# Nanobody replacements against a MaoC-like domain-containing protein

The nanobody covered a surface of the MaoC-like domain-containing protein where a helical face, rich in methionine and alanine, adjoined an exposed β-strand and a short loop. All structures and effects on binding here were a model's estimates, and none was measured.

Target sequence: MFNLIQWTIKQEDIESYAHASGDHNPIHTDAEYAIKAGLPGCIAHGMLVMALGSRAIDEWCAEPLTSYDARFQAMTYPDEPLAIKGSWINEEAGKGSVIIENEAGEVKMKGIFTVKR

Starting nanobody: QVQLVESGGGMVQPGGSLRLSCAASGFTFGDYDMAWVRRAPGKGPEWVSTIKYVRNEQYYADSVKGRFTISRDNAKNTLYLQMNSLKPEDTALYYCARISVVITGGIETASIYWGQGTQVTVSS

Numbering runs sequentially along each chain, without an antibody scheme. The binder's CDR3 paired with the target strand from Tyr68 to Phe72 and reached the target's Met47 and Met50. CDR2 met the target's Ala20 to Gly22, while framework residues covered the helices.

## Glycine 30 to serine

The binder's Gly30, in CDR1, had no lasting target contact. Serine was predicted to leave the binder about as potent as the starting design, which remained the current lead. The new side chain also stayed clear of the target.

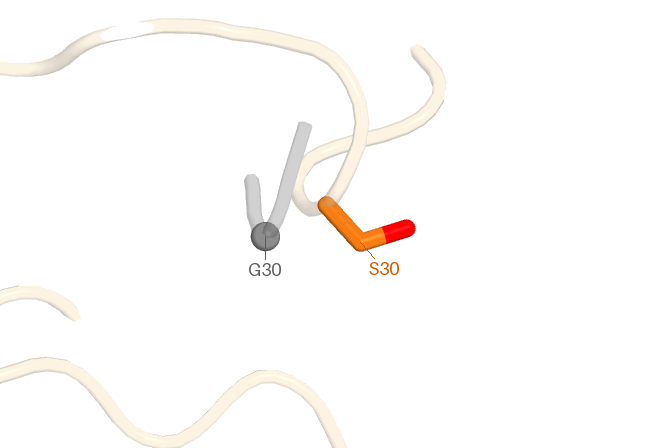
Glycine 30 to serine, with no target residue near enough to draw; close-ups show old side chains in gray, new ones in orange and target residues in blue. Only one of the repeated predictions is pictured each time, with dashes for its possible hydrogen bonds; the text goes by what most predictions agree on, which may be fewer bonds.

## Tyrosine 113 to arginine

Tyr113, in CDR3, rested against the target's Ser67. The predicted effect of arginine on affinity was beneficial, and this mutant became the current lead. Arg113 kept that contact and added a salt bridge to the target's Asp69, a plausible source of the gain.

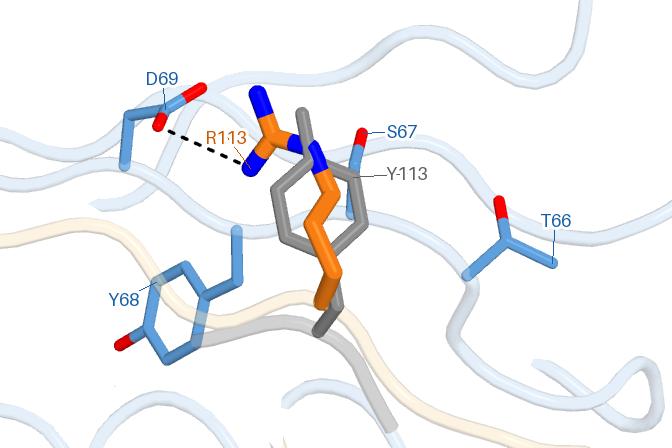
Tyrosine 113 to arginine, beside target Ser67 and Asp69.

## Tyrosine 59 to leucine

Tyr59, in CDR2, lay against the target's Ser21 and Gly22. Our calculations indicated that leucine disfavored complex formation relative to the current lead, so it was dropped. No reliable pose emerged. A branched side chain may have fitted this surface less well than a flat ring.

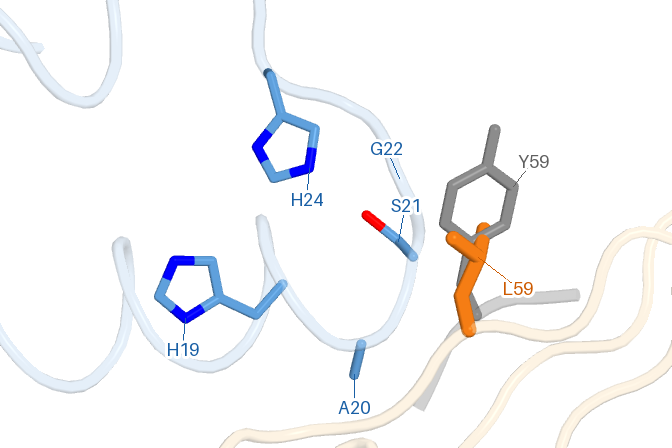
Tyrosine 59 to leucine, near target Ser21 and Gly22.

## Threonine 50 to valine, glutamate 108 to valine, isoleucine 112 to tryptophan and arginine 113 to alanine

In CDR2, Thr50 hydrogen-bonded to the target's Ala20 and touched Ser21. In CDR3, Glu108 paired with target Phe72, Ile112 touched Met47 and Met50, and Arg113 bridged to Asp69. The mutant was predicted to lose much of the current lead's affinity and was discarded. It could not be placed reliably. Lost polar contacts or tryptophan's bulk could have contributed, but no replacement was isolated.

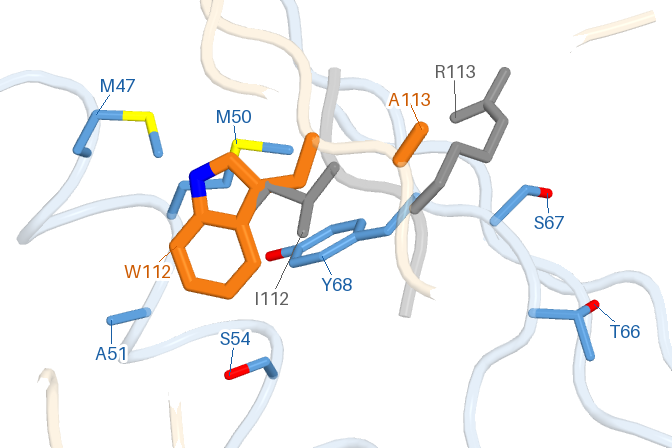
Isoleucine 112 to tryptophan and arginine 113 to alanine, with target Met47, Met50, Ser67 and Tyr68.

## Tyrosine 59 to alanine

This replacement removed the binder's ring from the target's Ser21 and Gly22. Modelling suggested roughly equal potency, and the current lead stood. Ala59 touched only Ser21, and the binder's Thr50 lost its backbone-to-backbone bond with target Ala20. The ring appeared dispensable, although the contacts did not explain why these losses were tolerated.

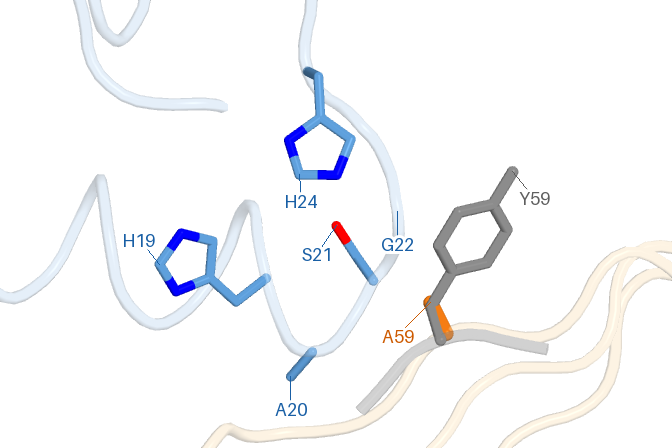
Tyrosine 59 to alanine, near target Ala20, Ser21 and Gly22.

## Serine 111 to valine

Ser111, in CDR3, hydrogen-bonded to the target's Asp69. Valine's computed effect on affinity was strongly detrimental, and the current lead was kept. The pose became uncertain. Valine has no hydroxyl and probably put a branched hydrocarbon beside the charged carboxylate.

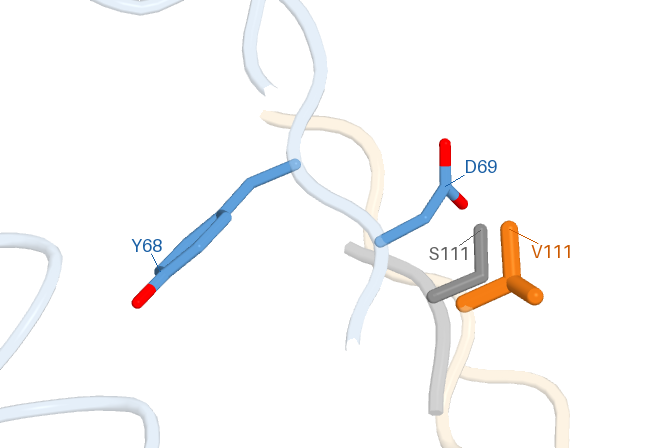
Serine 111 to valine, laid onto the earlier design's pose beside target Tyr68 and Asp69.

## Tyrosine 59 to isoleucine and isoleucine 112 to leucine

The binder's Tyr59 covered target Ser21 and Gly22, while its Ile112 touched both methionines and paired with target Tyr68. Our calculations indicated that these replacements strongly disfavored complex formation compared with the current lead, and neither was kept. No dependable pose resulted, and this mutant could not separate their effects.

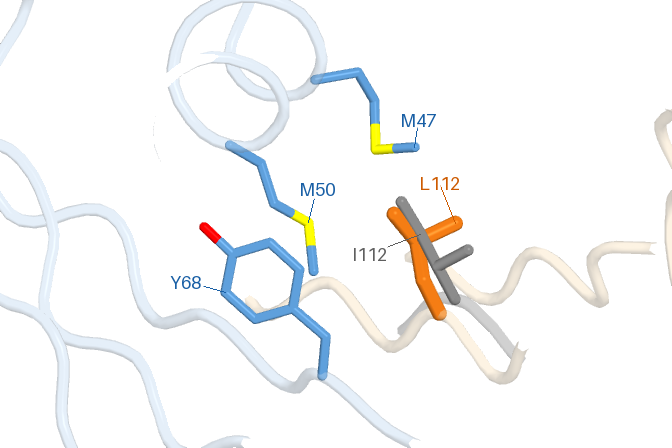
Isoleucine 112 to leucine, with target Met47, Met50 and Tyr68.

## Threonine 109 to tyrosine

Thr109, in CDR3, leaned on the target's Arg71. The tyrosine mutant was predicted to gain affinity and became the current lead. Tyr109 touched the same arginine, perhaps more favorably, since an aromatic ring offers a broad face to a guanidinium group.

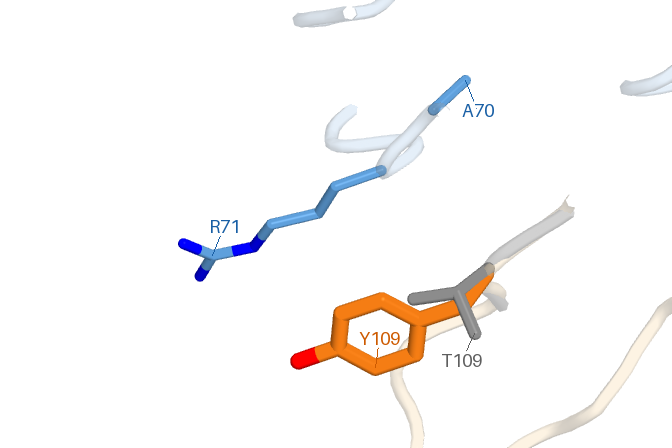
Threonine 109 to tyrosine, beside target Ala70 and Arg71.

## Alanine 110 to leucine and isoleucine 112 to methionine

The binder's Ala110 sat against target Met50 and Phe72 and paired with Ala70, while its Ile112 shared Met50. Modelling suggested that these replacements might render the binder far less potent than the current lead, and they were dropped. The complex was poorly defined. Both side chains faced the helix, where longer ones may have pushed the paired strands apart.

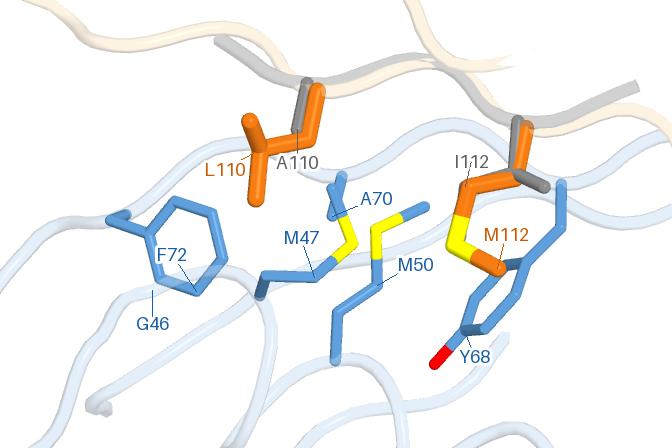
Alanine 110 to leucine and isoleucine 112 to methionine, with target Met47, Met50 and Phe72.

## Serine 100 to arginine and threonine 104 to arginine

Neither CDR3 residue touched the target consistently. The predicted effect on affinity was beneficial, and both arginines entered the current lead. They made no lasting contact either, although the binder's Lys52 regained a hydrogen bond to the backbone of target Ser21, seen in the starting design. Any benefit was presumably indirect, through loop shape or charge.

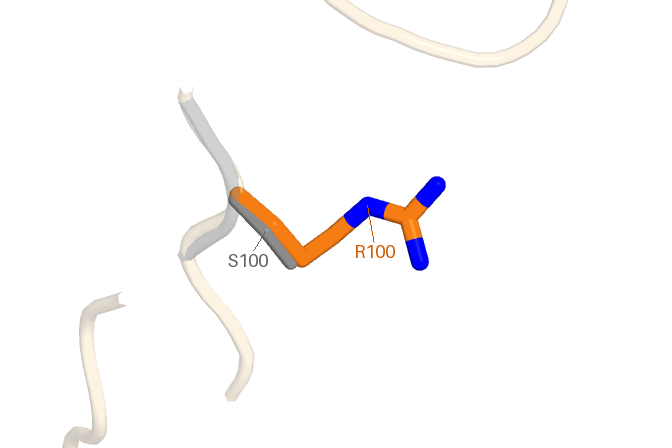
Serine 100 to arginine, with no target residue near enough to draw.

## Tyrosine 59 to glutamine

The binder's Tyr59 still lay on target Ser21 and Gly22. Our calculations indicated that glutamine strongly disfavored complex formation, so the current lead stayed. Gln59 kept both contacts, but the binder's Thr50 and Lys52 lost theirs with Ser21. The flexible amide may have unsettled its CDR2 neighbors.

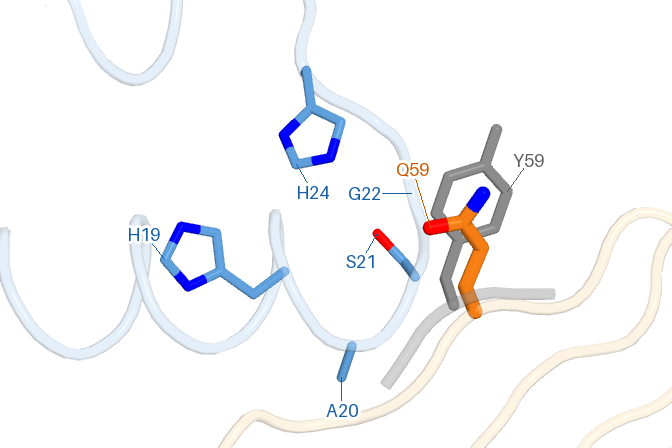
Tyrosine 59 to glutamine, near target Ser21 and Gly22.

## Glutamate 108 to leucine and isoleucine 112 to tyrosine

The binder's Glu108 and Ile112 made backbone bonds to target Phe72 and Tyr68, respectively. This mutant was expected to lose considerable affinity against the current lead and was set aside. It had no trustworthy pose. Tyrosine may have crowded the target's methionines, but either replacement could have been responsible.

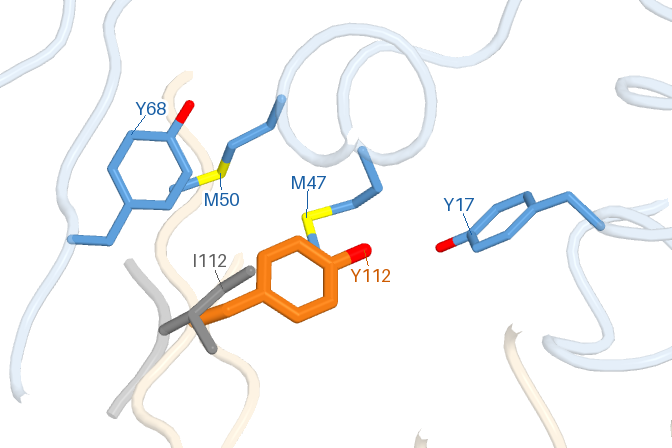
Isoleucine 112 to tyrosine, laid onto the earlier design's pose near target Tyr17, Met47, Met50 and Tyr68.

## Asparagine 56 to glycine, arginine 100 to serine, tyrosine 109 to threonine and arginine 113 to tyrosine

The binder's Asn56, in CDR2, and Arg100 had no stable partners. Its Tyr109 touched target Arg71, and its Arg113 met Ser67 and Asp69. The combination was predicted to render the binder far less potent than the current lead and was rejected. The Asp69 salt bridge and the binder's Lys52 bond disappeared, although its Gln116 gained contact with target Pro64. Undoing three previously adopted replacements probably contributed.

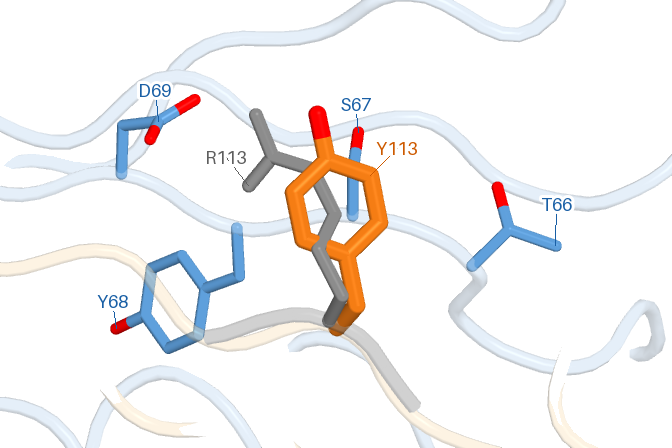
Arginine 113 to tyrosine, beside target Ser67 and Asp69.

## Glutamate 108 to aspartate

The binder's Glu108 lay against target Phe72 and bonded to its backbone. Aspartate's modelled effect on affinity was severely detrimental, leaving the current lead in place. No convincing pose was found. Since charge was conserved, glutamate's extra methylene may have mattered for packing or strand geometry.

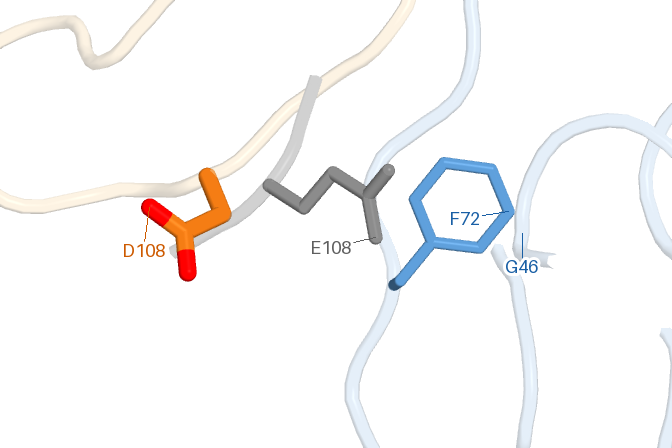
Glutamate 108 to aspartate, near target Gly46 and Phe72.

## Glycine 30 to serine, asparagine 56 to glycine, glutamate 57 to serine and arginine 113 to phenylalanine

Of these binder residues, only Arg113 consistently engaged the target, at Ser67 and Asp69. Our calculations indicated that the combination favored complex formation, and it became the current lead. Phe113 rested on target Thr66 and Ser67, the other three made no lasting contact, and the binder's Tyr60 gained a backbone bond to target His19. The salt bridge was evidently dispensable here, but no single replacement could be credited.

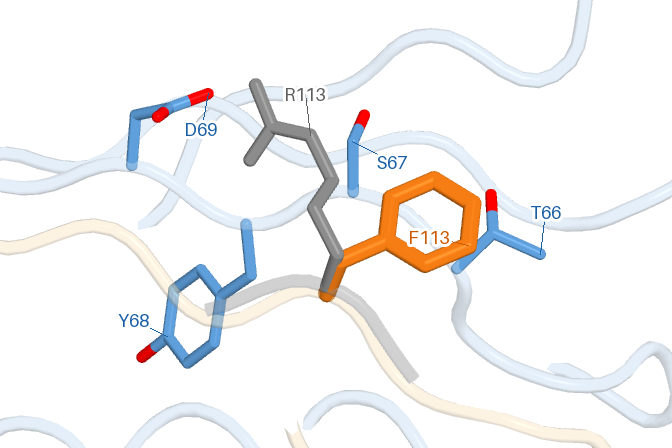
Arginine 113 to phenylalanine, beside target Thr66, Ser67 and Asp69.

## Isoleucine 107 to tryptophan, glutamate 108 to tyrosine, tyrosine 109 to tryptophan and alanine 110 to isoleucine

In CDR3, Ile107 only grazed target Arg71 and Phe72, while the next three residues covered those two and Met50. The mutant was predicted to lose a great deal of affinity against the current lead and was not retained. Its placement was unresolved. Four larger side chains together may have prevented strand pairing.

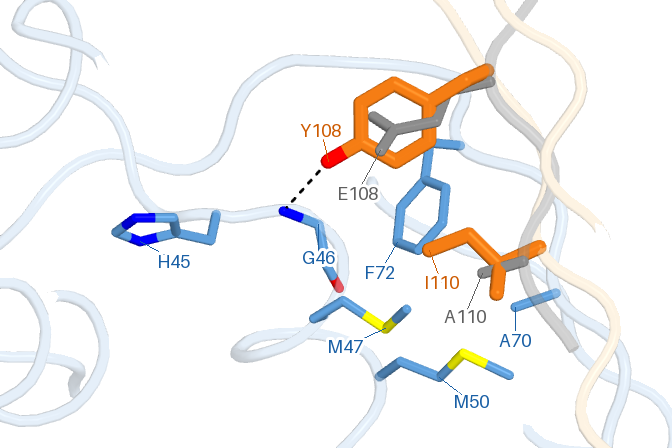
Alanine 110 to isoleucine and glutamate 108 to tyrosine, with target Met50, Ala70 and Phe72.

## Serine 111 to lysine

The binder's Ser111 still hydrogen-bonded to target Asp69. Modelling suggested that lysine might render the binder far less potent than the current lead, so serine stayed. Despite the complementary charge, no credible pose formed. As with valine, the likely problem was the loss of a small, well-placed hydroxyl.

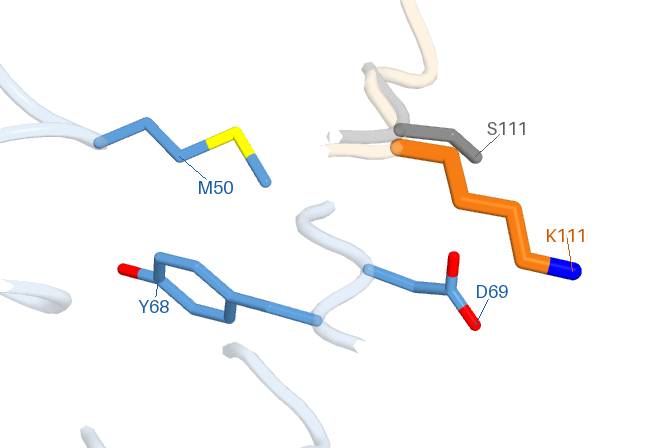
Serine 111 to lysine, near target Met50, Tyr68 and Asp69.

## Isoleucine 112 to leucine

The binder's Ile112 touched target Met47 and Met50 and paired with Tyr68. Leucine's predicted effect on affinity was strongly detrimental, and the current lead held. Leu112 kept those contacts and also pressed against Tyr68. The binder's Trp114 gained contact with target Ser54 but lost its backbone bond to Thr66, and the binder's Tyr60 lost its bond to His19. Moving the side chain's branch point may have shifted the whole binder.

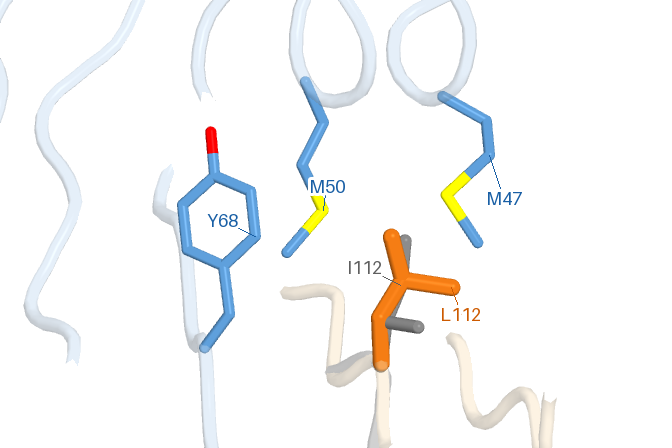
Isoleucine 112 to leucine, with target Met47, Met50 and Tyr68.

## The final design and what the predictions favored

The best design carried Ser30, Gly56, Ser57, Arg100, Arg104, Tyr109 and Phe113. It was predicted to bind far better than the starting nanobody, with a confidently modelled interface.

Final sequence: QVQLVESGGGMVQPGGSLRLSCAASGFTFSDYDMAWVRRAPGKGPEWVSTIKYVRGSQYYADSVKGRFTISRDNAKNTLYLQMNSLKPEDTALYYCARIRVVIRGGIEYASIFWGQGTQVTVSS

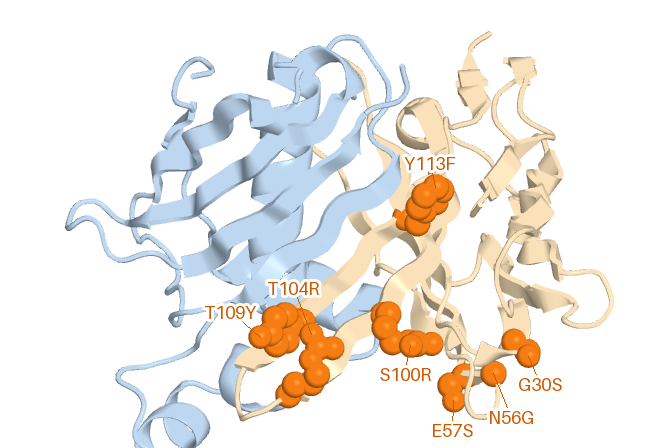
The final complex, with the target in pale blue, the binder in pale orange and side chains that differ from the start as orange spheres.

The predictions favored a binder strand paired through the backbone at positions 108, 110, 112 and 114 with target Phe72, Ala70, Tyr68 and Thr66. Framework residues Arg39, Pro45, Trp47 and Asp62 covered the helices and were never varied. Single replacements supported glutamate over aspartate at 108, tyrosine at 109 against target Arg71, serine at 111 against Asp69, and β-branched isoleucine at 112 against the methionines. A small residue at 110 also seemed preferable, though it was only varied in combinations.

Binder position 113 accepted arginine or, alongside other replacements, phenylalanine. Position 59 accepted tyrosine or alanine but disfavored leucine and glutamine, and the arginines at 100 and 104 helped as a pair without lasting contact. Above all, the predictions argued against added bulk at 110 to 112, and against assuming that conservative replacements at 108 or 112 were harmless.